User: How can a nanobody grip a largely helical surface where exposed hydrophobic side chains lie among charged ones? The target is a hemerythrin-like domain-containing protein from Alphaproteobacteria.

Target sequence: MTENVPIHDLAELTRFIETRYHAHHREQLPPLVDLAEKVETVHFGDKDVPEGLSDLLRRIIGEMEAHMKKEELILFPAIRIGGMPGIENPIAVMRADHDDHVQEVAEIRRLTHDLALPDGACRTWAVLYAGLAEFISDLEEHIRLENDVLFPQFETQGARHV

Starting nanobody: QVQLQESGGGLVQAGGSLRLSCATSTHTFTPYAMAWFRQAPGKEREFVAVLNSFLVTTDYANSVKNRFTISRDNAKNTVYLQMNSLKPEDTAVYYCAAQKWVGDLRDPNEYDNWGQGTQVTVSS

Modelled complex:
């Protein structure tokens, strides 16, 4: 249930996020695009087909990569050396990106009827929805670690405006 | 894909002012940077101004420093270029561009989305 997350060492936490979530998302998403394309093609015309899902997942790949590169190349290195002047600004941008990812997850759920397999769904469909559930769960934990554990350490002076 | 549409160009007397606008489509993700480039007839596109949206910093070509100001209205998804003390050498087609990726902010080859351009003509 609980992974050994290095919450007491922020440099270790950034490296953990990079390996456990960033690298993992890069591995998770391309196979899901392929599965979505297959479901959309093979079941063309079925009212339950998640039409547009493969295109959405391709967009998520590009947007996620741009987001993760900002963290990997700029923000996390700055965090590892104790911060940078004005670090609250890039953190606010990352929080906004996370809100956009939440909206993309909502669109996945809308297209898939909350990951509900239709009656008689083939194995490809079942594997797709299981993989989407795993990706969504991983993404939600990824965002939680950044928003609730990592970023607050660099926003403490103003708190989170509560 | 981000779509960019410039407006606000026109004809103005030397010493005058113009405000260019670049409207972006209603999209979820903020680009890494938004910039203005310009191209006069027979010349290469040249960097004018950039807003790094991630670091919230700006930079300007030396030729426009202290005369031009780049800014953004997040509520309207619009980037502006306020151009003051205009000179005839500022005459050009002005292009808005967006850079999704971390990269060189002054290099037009690093920008992956471009508007169609708006003409600015500064008469003597």

Expert: It has to cover the nonpolar groups without stranding charges away from water. Nothing here is measured: structures and outcomes alike are computed predictions. Numbering runs sequentially along each chain, with no antibody scheme, and the parent sequence means the best design so far.

User: Would you keep the F54R variant or drop it?

Expert: Drop it; predicted binding suffers badly. The binder's Phe54, in CDR2, rests against target Ile74, Pro90, Val93, Met94 and Lys70. Arginine leaves no reliable pose, probably because this mostly nonpolar patch accommodates a charge poorly.

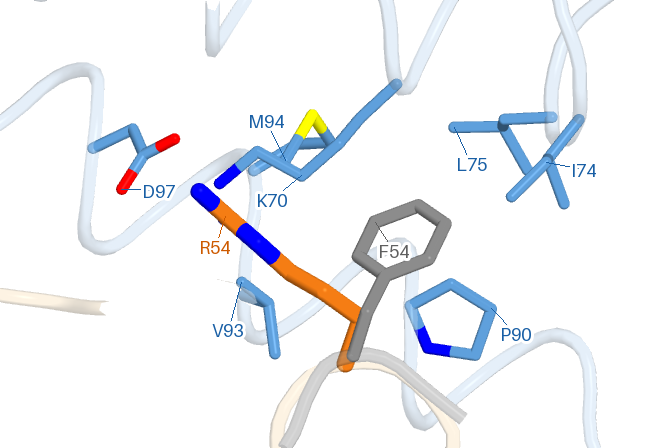
F54R overlaid on the parent pose (old side chain gray, new orange, target blue), near target Lys70, Ile74 and Met94. Only one of the repeated predictions is pictured each time, with dashes for its possible hydrogen bonds; the discussion ignores those that don't recur across predictions.

User: Should T30I be considered a gain-of-binding variant?

Expert: No, it is predicted to lose heavily. Thr30, in the binder's CDR1, only grazes target Lys70 and Asp97, yet isoleucine yields no dependable pose. Such light contacts don't explain the loss.

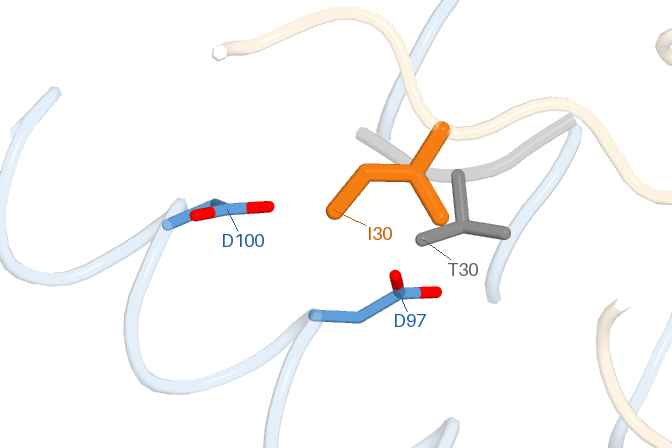
T30I overlaid on the parent pose, with target Asp97 and Asp100.

User: Is T28K+L55F a stronger binder than the parent sequence?

Expert: No, it is predicted to be far weaker. The binder's Thr28 (CDR1) brushes target Asp100, while its Leu55 (CDR2) skims Ile74, Met84, Asn89 and Pro90. The variant has no convincing placement, and neither edit can be blamed individually.

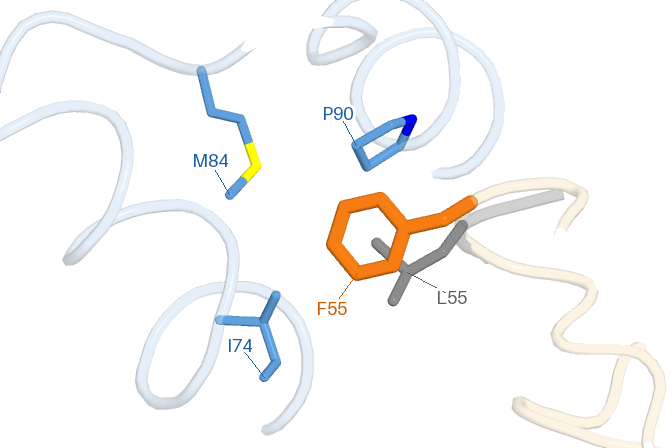
L55F beside target Ile74, Met84 and Pro90.

User: Keep or drop F29L+Y32F, both in CDR1?

Expert: Either way; predicted binding hardly shifts. The binder's Phe29 lies against target Glu63, Asp97, Asp100, His101 and Glu104, with a backbone hydrogen bond to Asp100. Leucine retains only the packing on the first three. Phe32 meets target Lys70 and Ile74 as Tyr32 does, suggesting the hydroxyl is dispensable.

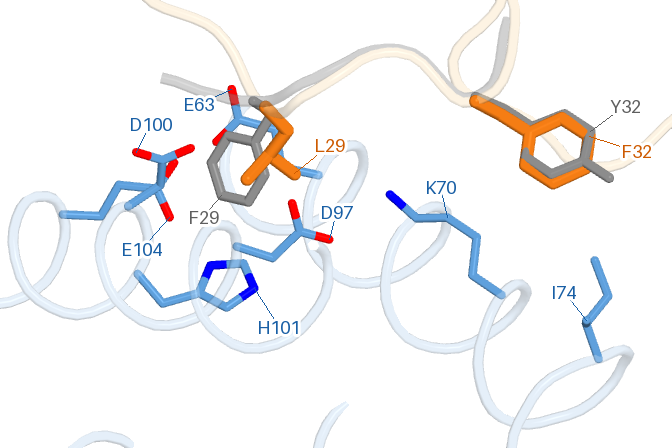
F29L+Y32F with target Glu63, Lys70, Ile74 and Asp100.

User: Does S53I+W101L count as a gain of binding?

Expert: Yes, it gains predicted binding and becomes the parent sequence. In the binder's CDR2, Ser53 grazes target Val93, whereas Ile53 makes a backbone hydrogen bond to Asn89. In its CDR3, Leu101 covers target Glu65 and Ala66 as tryptophan does. The new bond may help, but the edits aren't separated.

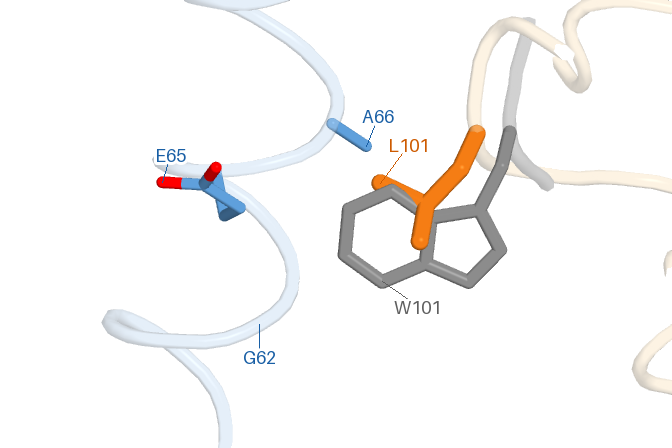
W101L beside target Glu65 and Ala66.

User: Does F54D bind more strongly than this parent sequence?

Expert: No, far more weakly in the prediction. The binder's Phe54 now adds a backbone hydrogen bond to target Asn89 to its packing. Aspartate gives no credible pose, so negative charge seems as unwelcome there as positive.

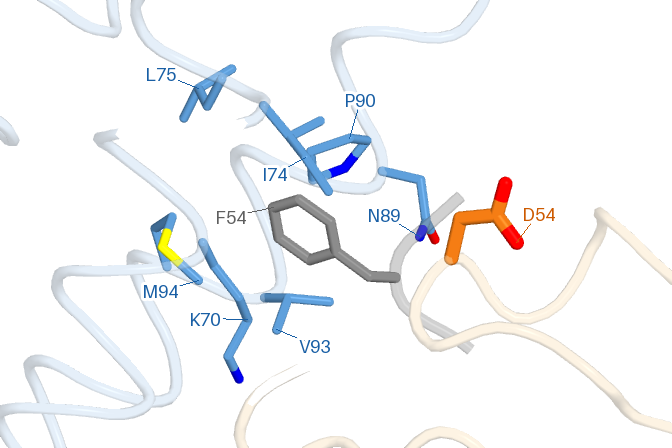
F54D overlaid on the parent pose, with target Ile74, Asn89 and Met94.

User: Would you keep Y32E+F54L?

Expert: Drop it; modelled binding falls sharply, and the pose changes. The binder's Glu32 forms a salt bridge with target Lys70 and touches Val93, but gives up Ile74. Its Leu54 loses target Met94 and the Asn89 bond. The salt bridge apparently cannot make up for replacing both rings.

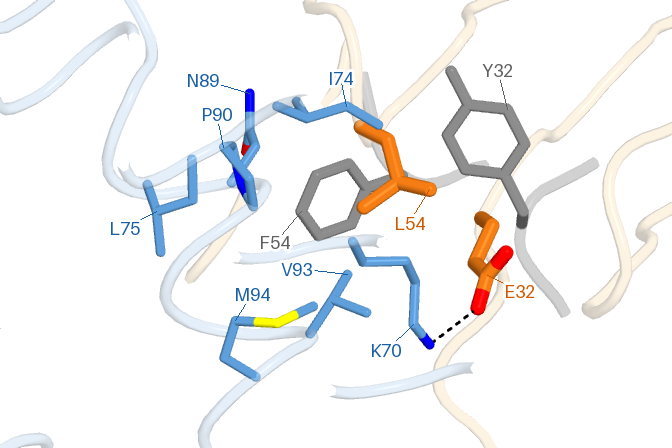
Y32E+F54L with target Lys70, Ile74, Val93 and Met94.

User: Is L55H a gain-of-binding variant?

Expert: No, it brings a large predicted loss. The binder's side chain moves from target Ile74 to Met84, and its neighbours Ile53 and Phe54 both lose their backbone bonds to Asn89. Histidine may unsettle the whole CDR2 tip.

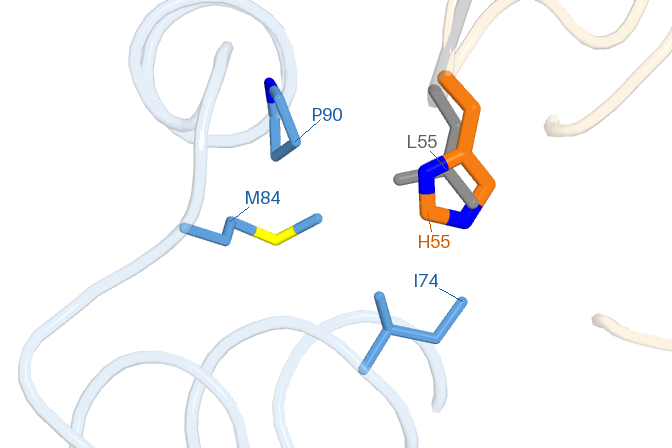
L55H near target Ile74, Met84 and Pro90.

User: Is V56A stronger than the parent sequence?

Expert: Yes, it is predicted to be stronger and is carried forward. Alanine, in the binder's CDR2, still contacts target Asn89. Elsewhere, binder Lys100 gains a salt bridge with target Glu63, while binder Thr30 loses a backbone bond to Lys70. The smaller side chain may let the nanobody settle differently.

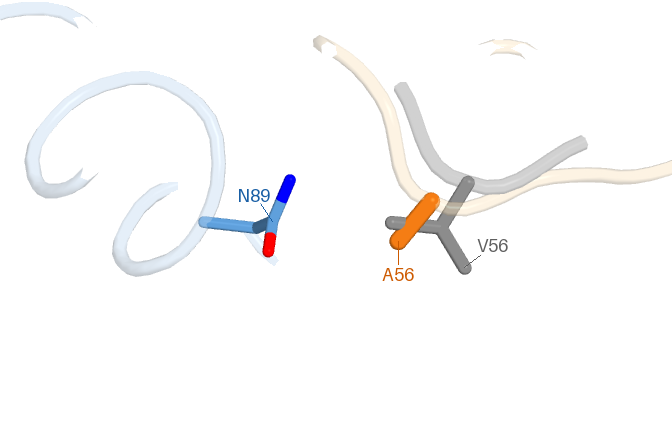
V56A beside target Asn89.

User: Keep F54T+K100Y, or drop it?

Expert: Drop it; expected binding suffers greatly, with no trustworthy pose. The binder gives up Phe54's ring and CDR3's Lys100, which pairs with target Glu63 and touches Ala66. Earlier results make the ring a likely cause, though this pair cannot show that.

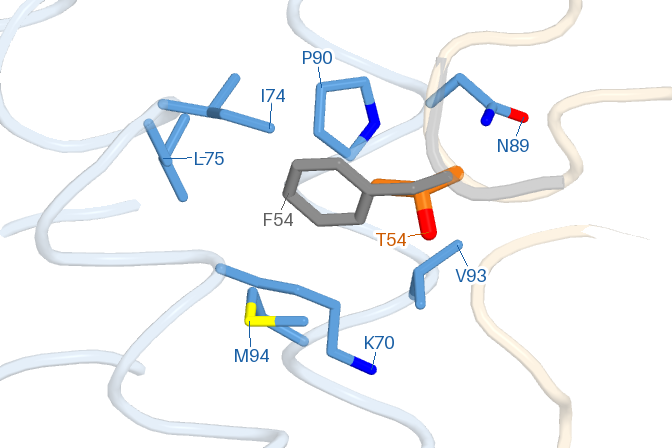
F54T overlaid on the parent pose, with target Ile74, Pro90 and Val93.

User: Should F29R+F54E be considered a gain?

Expert: No, predicted binding drops steeply. The binder's Arg29 finds no stable contact, despite the acidic residues around Phe29's site. Its Glu54 pairs with target Lys70 but approaches the like-charged Asp97. The pose shifts: binder Leu55 moves onto target Lys70, Ile74 and Pro90, while the Asn89 bonds, the Glu63 salt bridge and Tyr32's contact with Ile74 disappear.

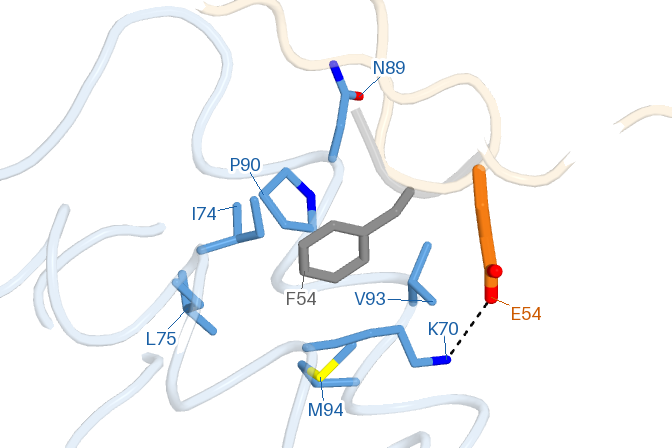
F54E among target Lys70, Ile74 and Val93.

User: Is F54A+L55D the stronger binder?

Expert: No, it is computed to be much weaker, without a settled pose. Shrinking the binder's Phe54 and putting a charge in place of Leu55 probably leaves little to cover target Ile74 and Pro90.

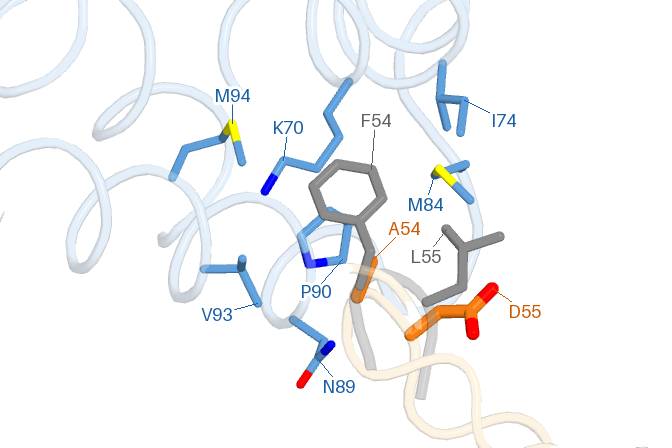
F54A+L55D overlaid on the parent pose, with target Ile74, Met84 and Pro90.

User: Would you keep or drop T28Y+T30P?

Expert: Either way; modelled binding is about level, so the parent sequence stays. The binder's Tyr28 leans more fully on target Asp100, and Phe29 gains a backbone bond to that residue. Binder Pro30 skims target Lys70, Asp97 and Asp100 just as threonine does. Added contact need not improve a prediction.

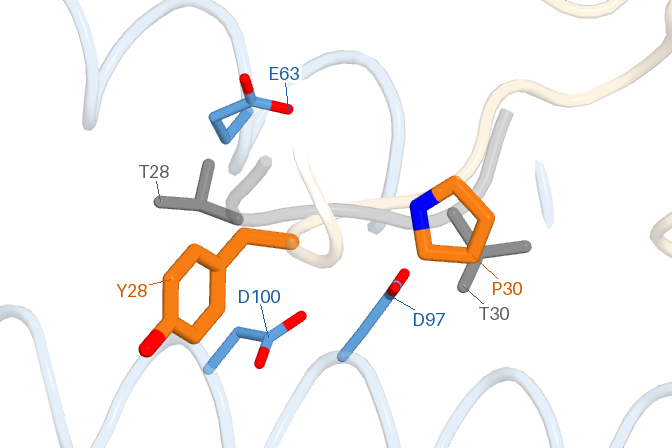
T28Y+T30P near target Glu63, Asp97 and Asp100.

User: Does F29Y+L55F gain binding?

Expert: No, it loses predicted binding. The binder's Tyr29 adds hydrogen bonds to target His101 and Glu104, and its Phe55 presses on Ile74, Met84 and Pro90. Binder Thr30 regains its bond to target Lys70 and binder Leu101 reaches Lys69, while Val102 in CDR3 loses target Leu73. These mostly richer contacts don't explain the decline.

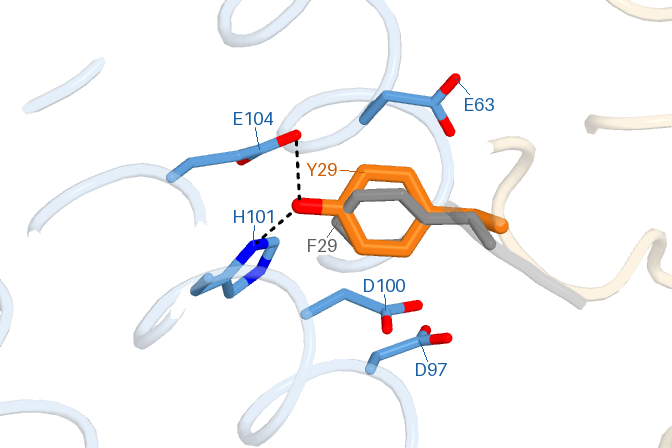
F29Y beside target Asp100, His101 and Glu104.

User: Is T28R+K100W stronger than the parent sequence?

Expert: Yes, it is predicted to be stronger and takes over as parent sequence. Where Thr28 only brushes target Asp100, the binder's Arg28 lies along Asp100 and Gln103 and forms a salt bridge with Glu107. Its Trp100 surrenders the bridge to target Glu63 and lightly meets Ala66 and Lys70. Binder Phe29 and Thr30 gain backbone bonds to target Asp100 and Lys70, respectively. Arginine plausibly suits this acidic edge, but neither edit is tested alone.

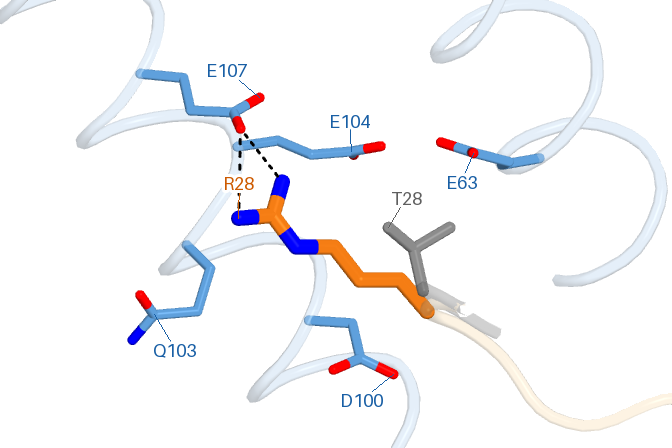
T28R with target Asp100, Gln103 and Glu107.

User: Keep or drop F54H?

Expert: Drop it; predicted binding suffers severely, and no pose is reliable. Histidine keeps a ring at binder position 54, but is probably too small and polar for target Ile74, Pro90, Val93 and Met94.

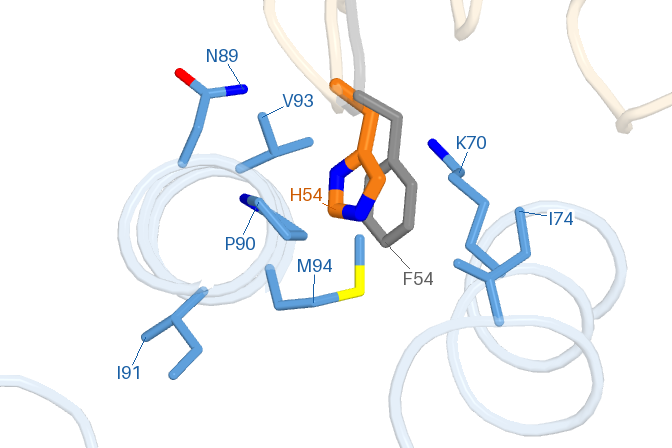
F54H overlaid on the parent pose, with target Ile74, Pro90 and Met94.

User: Should F54M+L55V be considered a gain-of-binding variant?

Expert: No, it loses predicted binding, though less than the other variants at position 54. The binder's Met54 preserves phenylalanine's contacts, including the bond to target Asn89. Its Val55 no longer reaches target Pro90, and Tyr32 loses Lys70. Methionine may be a partial hydrophobic substitute, though valine's share is unknown.

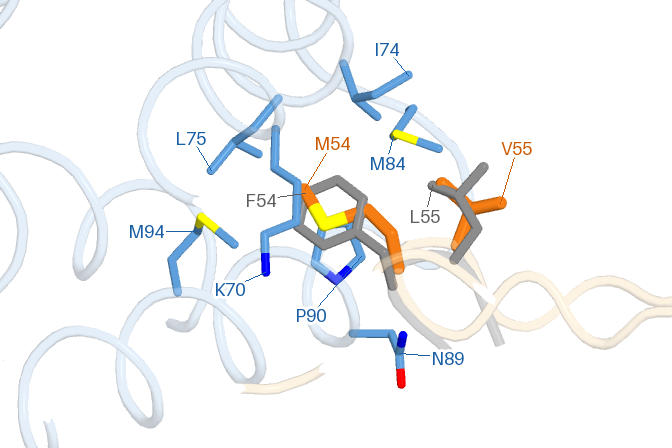
F54M+L55V with target Ile74, Met84, Pro90 and Met94.

User: Which design is best overall, and what does this target want?

Expert: The best carries T28R+S53I+V56A+K100W+W101L. It has a confidently modelled interface and is predicted to bind far better than the start.

Final sequence: QVQLQESGGGLVQAGGSLRLSCATSTHRFTPYAMAWFRQAPGKEREFVAVLNIFLATTDYANSVKNRFTISRDNAKNTVYLQMNSLKPEDTAVYYCAAQWLVGDLRDPNEYDNWGQGTQVTVSS

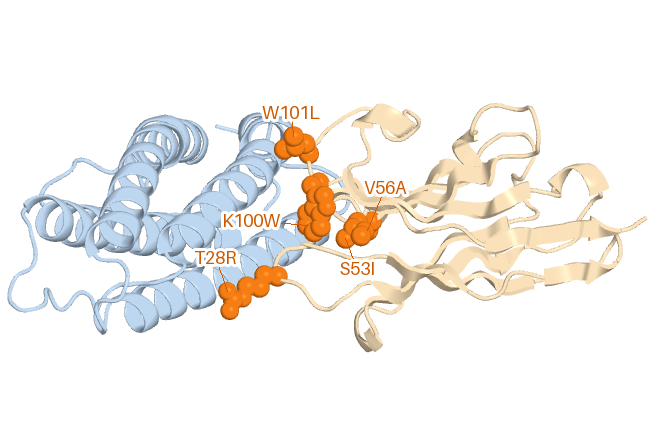
The final complex, with the target pale blue, the binder pale orange and side chains that differ from the start as orange spheres.

Above all, the predictions favor phenylalanine at binder position 54, covering the target's Ile74, Pro90, Val93 and Met94. Around it they favor an aromatic residue at 32 and Val102 against target Lys70 and Ile74, leucine at 55, a small alanine at 56, and CDR2 backbone bonds to target Asn89.

On the acidic side, they favor a nonpolar residue at binder position 29, phenylalanine or perhaps leucine, with Arg28 reaching target Glu107. Arg28 is supported only alongside Trp100, and Ile53 only alongside Leu101. The predictions argue against charged, polar or small residues at 54, histidine at 55 and isoleucine at 30, and against trading the central hydrophobic packing for a salt bridge.